Target, a phage head-tail joining protein from Bacillota: MRYRNKLELYGSSLVENELGELSKDFGKIKDVYCEIIPSHGGVKSIGGTEVEESFTMQRIFIRKKSIKEPKIDMYFKDSLGCKYEVLDFFPNYKNNAEWEFRTRINYE

Starting design, a 79-residue minibinder: SFFYRLAIIRIQQTINFLRRAIENRELSDAVEERFDSAKKTIDVYAQSVDDDDLMDAFHDQTDDLSELREKFRRLRRNQ

Folding the sequences together gives this model.
Amino acid sequence: MRYRNKLELYGSSLVENELGELSKDFGKIKDVYCEIIPSHGGVKSIGGTEVEESFTMQRIFIRKKSIKEPKIDMYFKDSLGCKYEVLDFFPNYKNNAEWEFRTRINYE
Amino acid sequence: SFFYRLAIIRIQQTINFLRRAIENRELSDAVEERFDSAKKTIDVYAQSVDDDDLMDAFHDQTDDLSELREKFRRLRRNQ
Repeated sequence: MRYRNKLELYGSSLVENELGELSKDFGKIKDVYCEIIPSHGGVKSIGGTEVEESFTMQRIFIRKKSIKEPKIDMYFKDSLGCKYEVLDFFPNYKNNAEWEFRTRINYE
Repeated sequence: SFFYRLAIIRIQQTINFLRRAIENRELSDAVEERFDSAKKTIDVYAQSVDDDDLMDAFHDQTDDLSELREKFRRLRRNQ
């Protein structure tokens, strides 16, 4: 079964007060069920110079029904409090019903 | 299995009740607590079920509940 993990989704939302004024609110949006597949990071180019960076990237696959508007400032948090910072996201071409988020665990 | 299908039906009845409460502007703490208990119930079934179709149904209910709760909180704040 693919979507066995439950993570908390955090992000920004726009909230409207009684006067119609919009403000940004950052916090927990919802829980999402997902599949998490770890993979290793790759070589990155910074300023035209290749910099080899080794890290464990966590690929998170989530149904589009669960997140309709993915954003780069989002992060996920598991039950142990580990934060998964979004590095990138895109629709999964092989499965049009889901997003793939590429994340890095923040141990702080 | 039969008891998971019954659970889906009972959870849907709770979701429908919550939807009607929002439509009627019954935006109380008791309704918010009902969102909490419904979510806990769905999570128990979603994490234990062995059937992919039933699991998808519980995940759909999780998402539906989240959308209703967001609407509930938005309406409550704007009151």

The site combines the target's N-terminal loop, M1 to R4, with strands bearing K6, K30, D31, Y33 and R63, and the helical residues K65 and S66. Basic side chains surround its tyrosines, Y3 and Y33. The binder meets this surface with helices 2 and 3, and each step edits the running best, initially the starting design. Every structure and every effect described here comes from a computed model of the interface, not from measurement.

## Step 1: position 77

What does R to K at position 77, near the end of helix 3, do?

Prediction: The edit is predicted to be harmless, and the running best stays. The binder's arginine rests against target V15, whereas the shorter lysine keeps the charge but only grazes that residue. This contact seems to contribute little.

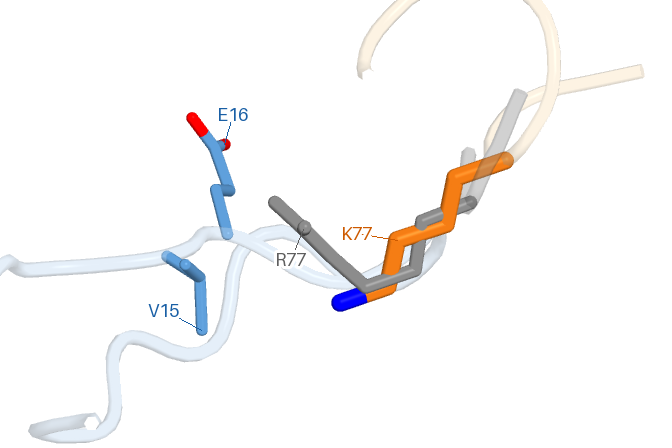
R to K at position 77 near target V15 and E16, with the old side chain gray, the new one orange and target residues blue. Dashes in these pictures mark polar contacts in a single prediction; only those that persist from model to model count as bonds in the text.

## Step 2: position 3

How does the binder respond to F to Y at position 3, in helix 1?

Prediction: Computed binding is about level, so the edit is not kept. The phenylalanine has no lasting contact with the target. The tyrosine variant cannot be placed reliably, leaving the role of its added hydroxyl uncertain.

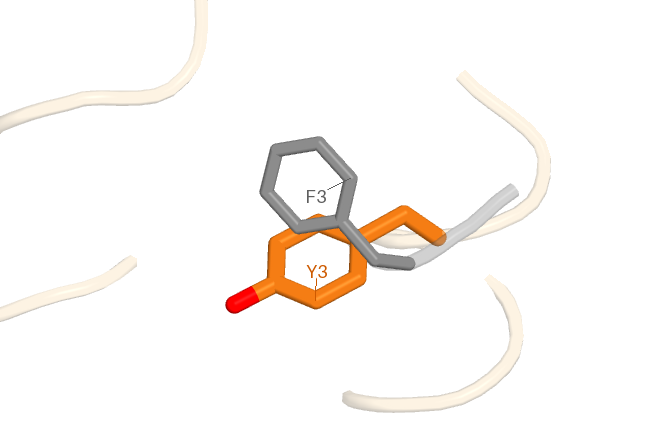
F to Y at position 3, with no target residue near enough to draw.

## Step 3: positions 10 and 77

What if R to T at position 10, in helix 1, accompanies R to K at position 77?

Prediction: The modelled interaction hardly changes, and neither edit is kept. Binder position 10 stays clear of the target with either side chain, and K77 gives up the arginine's contact with target V15. Both arginines appear dispensable here.

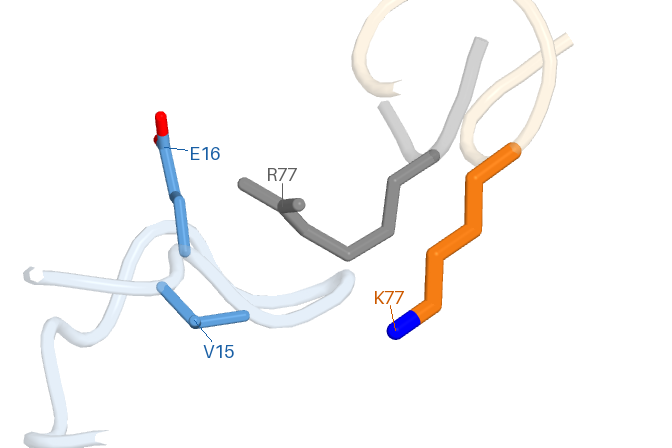
R to K at position 77, beside target V15 and E16.

## Step 4: positions 66 and 77

How do S to R at position 66 and R to L at position 77, both in helix 3, fare?

Prediction: The variant is a poorer predicted binder and is set aside. Beforehand, binder S66 lies against target K30 and binder R77 against V15; afterwards, the binder's placement is uncertain. An arginine beside K30 could bring crowding and charge repulsion, though the leucine may share the blame.

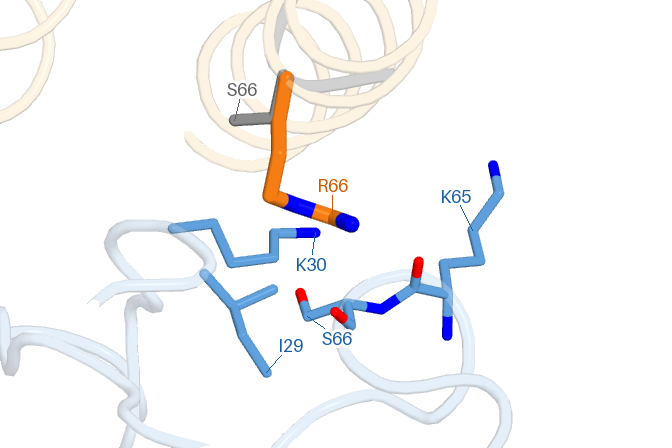
S to R at position 66, laid onto the earlier design's pose, with target I29, K30, K65 and S66.

## Step 5: positions 52 and 55

What follows from D to I at position 52 and M to R at position 55, early in helix 3?

Prediction: Computed binding goes down, and both edits are dropped. Binder D52 brushes target M1 and binder M55 sits against it, but the variant has no dependable pose. Removing an acid and adding a base may suit the target's basic N-terminal loop poorly.

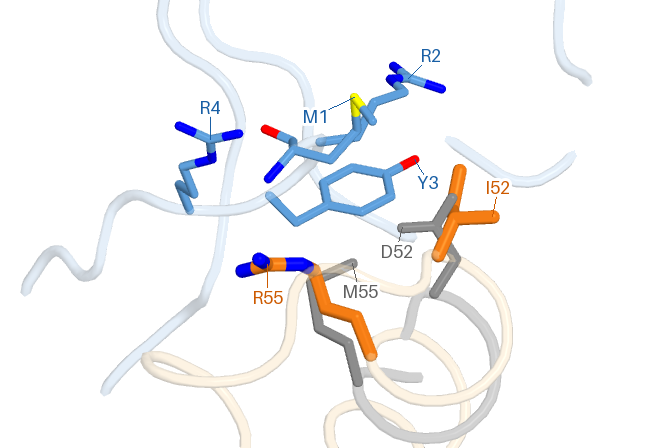
M to R at position 55 and D to I at position 52, near target M1, R2, Y3 and R4.

## Step 6: positions 47 and 51

What comes of Q to M at position 47, in helix 2, with D to N at position 51, in the following loop?

Prediction: There is no clear predicted gain or loss, so the running best stands. Binder Q47 only skims target K6 and Y33, while M47 leans on Y33 and forms a backbone hydrogen bond with R4. N51 loses the aspartate's faint touch on target M1. The new contacts bring no evident net benefit.

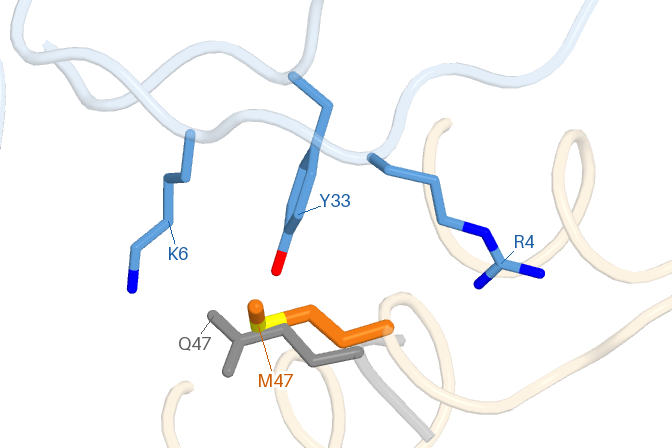
Q to M at position 47, with target R4, K6 and Y33.

## Step 7: positions 50 and 52

What happens with D to Y at position 50, in the loop, and D to Y at position 52?

Prediction: The pair is predicted to be harmless but is not adopted. Both tyrosines settle against target M1, which the aspartates scarcely reach, and binder Q47 now rests on target Y33. Covering a chain terminus, which is often mobile, may be worth little.

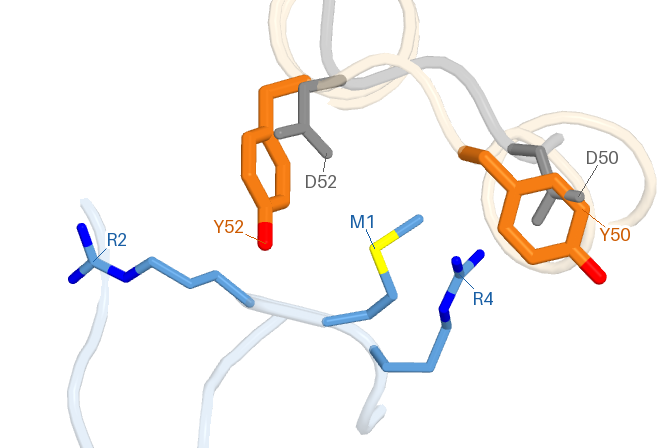
D to Y at positions 50 and 52, near target M1, R2 and R4.

## Step 8: positions 56 and 67

What is the effect of D to E at position 56 with E to D at position 67, both in helix 3?

Prediction: The modelled interaction gets stronger, and this becomes the running best. Binder position 56 just grazes target R63 before and after, and position 67 holds no persistent contact in either form. Both edits change length while preserving charge, and the contacts do not explain the gain.

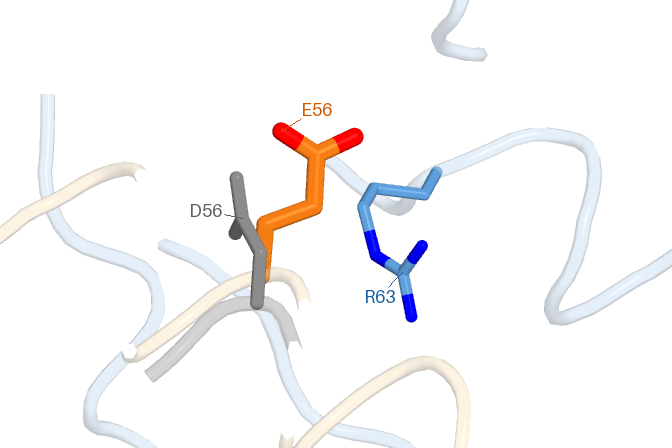
D to E at position 56, beside target R63.

## Step 9: positions 56 and 63

Where do E to W at position 56 and D to T at position 63, both in helix 3, lead?

Prediction: The result is a large predicted loss, and the pair is discarded. Binder D63 forms salt bridges with target K30 and R63 and a hydrogen bond with target S66, while E56 is marginal. The variant has no trustworthy pose. Neutral threonine cannot make those salt bridges, a likely cause, although the bulky tryptophan could also interfere.

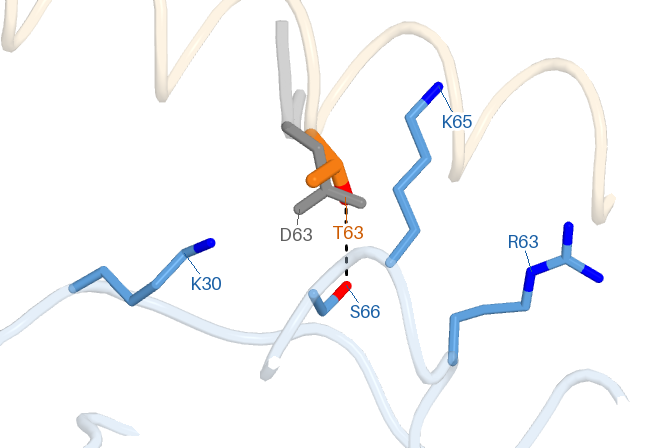
D to T at position 63, with target K30, R63, K65 and S66.

## Step 10: position 59

What does H to L at position 59, in the middle of helix 3, do?

Prediction: Computed binding goes up sharply, making this the running best. The histidine lies against target Y3 and Y33 and hydrogen bonds to the backbone of Y3. Leucine gives up that bond, but keeps both tyrosine contacts and a backbone hydrogen bond with target R63, and now also nestles against R63. Binder M55 trades contact with target R2 for M1. A compact, nonpolar side chain probably fits between the rings and the arginine's hydrocarbon stem better than a polar ring.

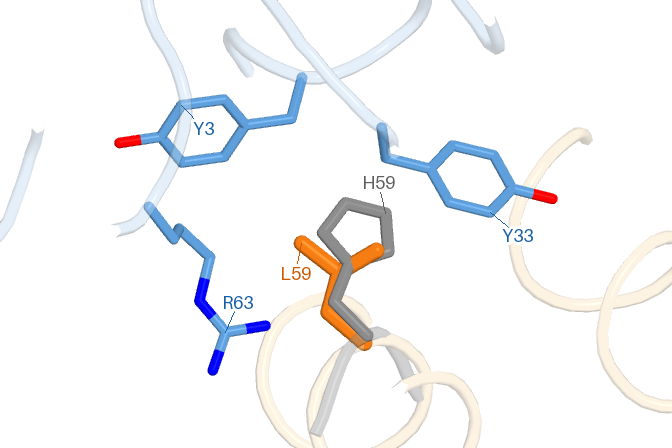
H to L at position 59, among target Y3, Y33 and R63.

## Step 11: position 55

How does M to L at position 55, a turn earlier in the helix, fare?

Prediction: The variant is a better predicted binder and takes over as the running best. The binder's methionine touches target M1 and Y3, whereas leucine touches only M1, so added contact is not the explanation. Leucine is less flexible and favors helices, which may steady this nonpolar spot.

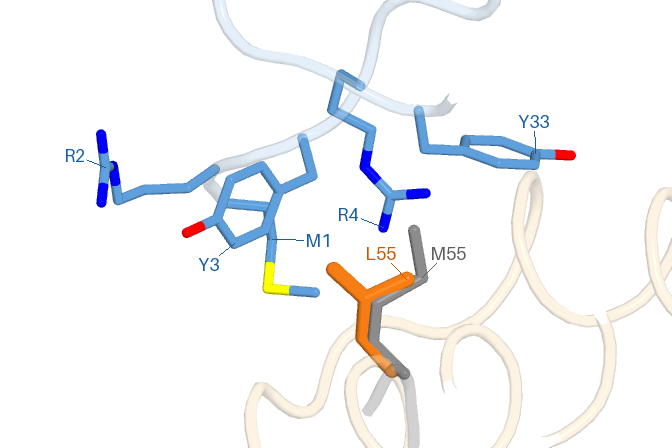
M to L at position 55, with target M1, R2, Y3, R4 and Y33.

## Step 12: positions 47 and 49

What about Q to Y at position 47 together with V to D at position 49, in the loop after helix 2?

Prediction: The modelled interaction gets much weaker, and neither edit survives. In the running best, binder Q47 lies against target Y33 and hydrogen bonds to it, and both Q47 and V49 make backbone hydrogen bonds with target R4. The variant cannot be positioned with confidence. Either the large ring or the new charge might disturb this corner.

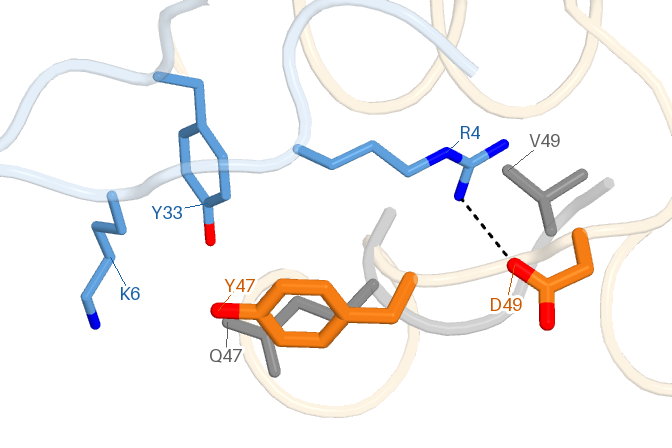
Q to Y at position 47 and V to D at position 49, near target R4, K6 and Y33.

## Step 13: position 3

What does F to Y at position 3 do in the present running best?

Prediction: Computed binding is essentially unchanged, and the phenylalanine stays. Neither ring keeps up any contact with the target, which suggests that this helix 1 position lies outside the interface.

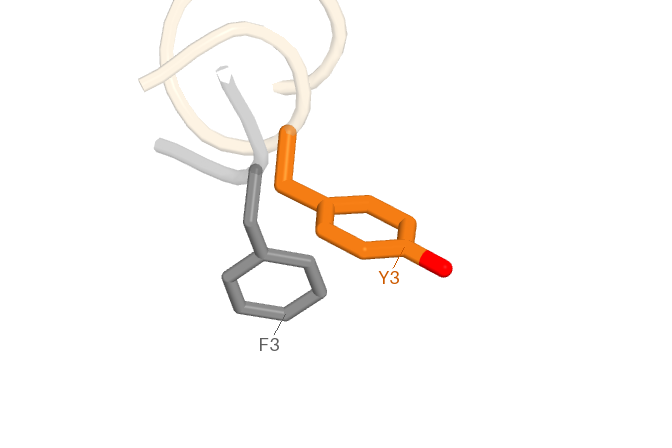
F to Y at position 3, too far from the target for any of its residues to appear.

## Step 14: position 59

How does the design take L to Y at position 59?

Prediction: The edit is predicted to be harmful, so leucine remains. Tyrosine retains the contacts with target Y3, Y33 and R63 and adds a hydrogen bond to the Y3 backbone. Binder D50 and D52 gain salt bridges with target R2, and L55 moves from M1 to R2. The extra bonds do not account for a loss; perhaps this ring, like histidine's, fits the space less well than leucine.

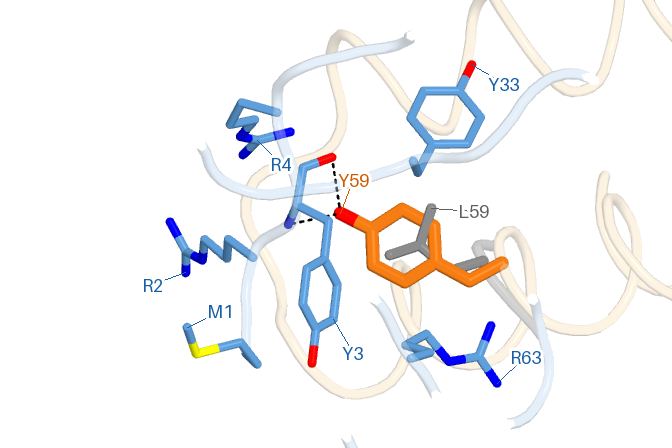
L to Y at position 59, with target M1, R2, Y3, R4, Y33 and R63.

## Step 15: position 60

What results from D to K at position 60, in helix 3?

Prediction: Computed binding falls steeply, and the aspartate is retained. Binder D60 forms salt bridges with target R63 and K65, and with lysine there the model finds no convincing pose. The reversal probably replaces attraction with repulsion, and as a lone edit it points directly to this position.

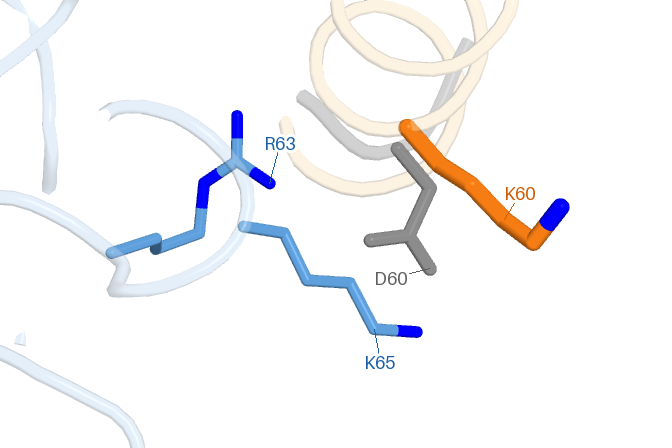
D to K at position 60, beside target R63 and K65.

## Step 16: positions 43 and 59

How do D to E at position 43, in helix 2, and L to F at position 59 fare together?

Prediction: This is a far poorer predicted binder, and it is set aside. Binder D43 has a salt bridge with target K6 and a hydrogen bond with Y33, despite the like charge of target D31 nearby, while L59 sits among Y3, Y33 and R63. The variant's pose is unresolved. Both replacements are larger and could crowd target Y33, but their effects cannot be separated.

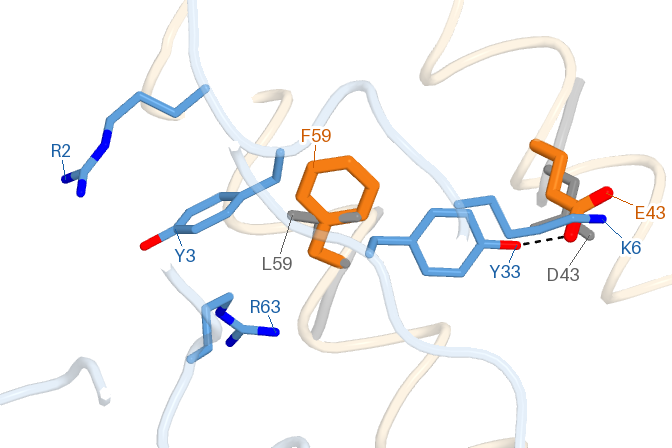
L to F at position 59 and D to E at position 43, with target R2, Y3, K6, Y33 and R63.

## Step 17: positions 3 and 70

What happens when F to Y at position 3 is paired with E to Y at position 70, in helix 3?

Prediction: The modelled interaction holds about steady, as does the running best. Binder position 3 remains away from the target. Y70 lightly brushes target L14, where the glutamate had no regular partner, and binder S66 settles against target K30. The new ring seems too loosely engaged to matter.

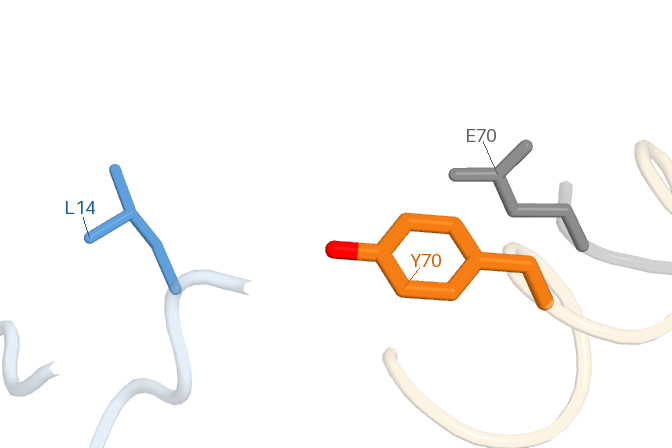
E to Y at position 70, near target L14.

## Step 18: positions 59 and 70

What if L to Y at position 59 accompanies E to Y at position 70?

Prediction: The pair gives a large predicted loss and is dropped. Binder Y70 now hydrogen bonds to target S13 and rests on I29. Y59 keeps the leucine's packing partners and bonds to the backbone of target Y3, but loses the backbone hydrogen bond with R63. The pose shifts: despite new contacts with target R2 and K30, binder K39 loses its packing against target D31, and binder A46 its backbone bond with R4. Y59 is already unfavorable alone, and accommodating both rings may pull helix 2 out of place.

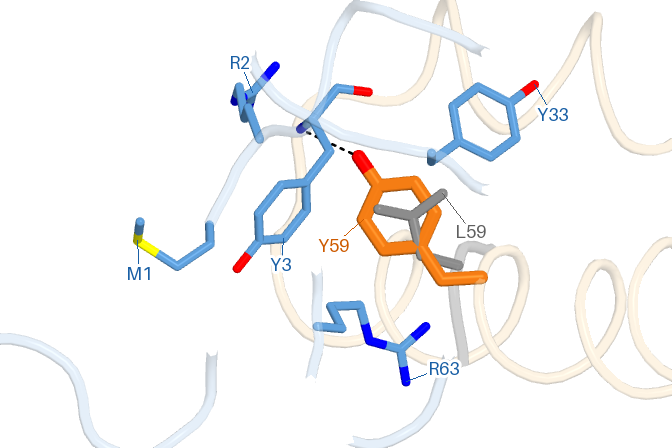
L to Y at position 59, shown with target M1, R2, Y3, Y33 and R63.

## Step 19: positions 66 and 70

What comes of S to G at position 66 with E to Y at position 70?

Prediction: Computed binding goes up, and both edits enter the running best. Binder S66 grazes target K30, and glycine grazes both I29 and K30. Unlike the unengaged glutamate, Y70 lies across target S13, K28 and I29 and hydrogen bonds to S13. Binder D67 and R77 gain salt bridges with target K30 and D25, respectively, while Q47 loses its backbone bond with R4. Removing the serine side chain may let the helix approach and seat the tyrosine, although glycine is not tested alone.

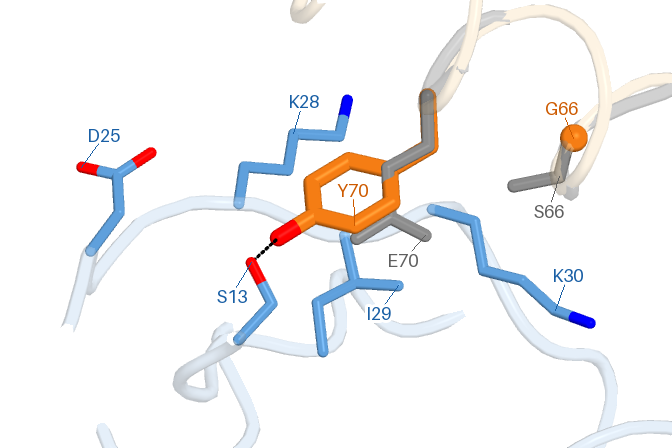
E to Y at position 70 and S to G at position 66, the old binder laid onto the new pose, with target S13, D25, K28, I29 and K30.

## What this target wants

The best design overall is this one: SFFYRLAIIRIQQTINFLRRAIENRELSDAVEERFDSAKKTIDVYAQSVDDDDLLEAFLDQTDDLGDLRYKFRRLRRNQ

It carries L55, E56, L59, G66, D67 and Y70, all in helix 3. It is a far better predicted binder than the start, and its interface is modelled with confidence.

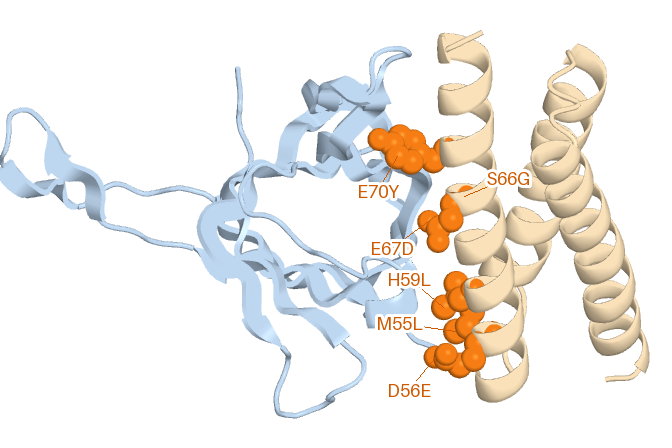
The final complex, target pale blue and binder pale orange, with side chains that differ from the start as orange spheres.

The predictions favor a compact nonpolar center, with binder L59 against target Y3, Y33 and R63, and leucine nearby at position 55. Binder A46, Q47 and T62 also cover target Y33, while binder D43 hydrogen bonds to it and pairs with K6, and binder K39 pairs with target D31.

Around that center, they favor acids along helix 3: binder E56, D60, D63 and D67 form salt bridges with the basic patch of target K30, R63 and K65. Of these, D60 has the most direct support. Farther along, the favored combination is glycine at binder position 66 with tyrosine at 70, reaching target S13, K28 and I29.

The predictions argue against aromatic rings at binder position 59 and positive charge at 60. More tentatively, since the evidence comes from paired edits, they discourage arginine at 55 or 66, removing the acid at 63, lengthening D43, and combining tyrosine at 47 with aspartate at 49. Extra contacts with the target's first two residues show no predicted benefit.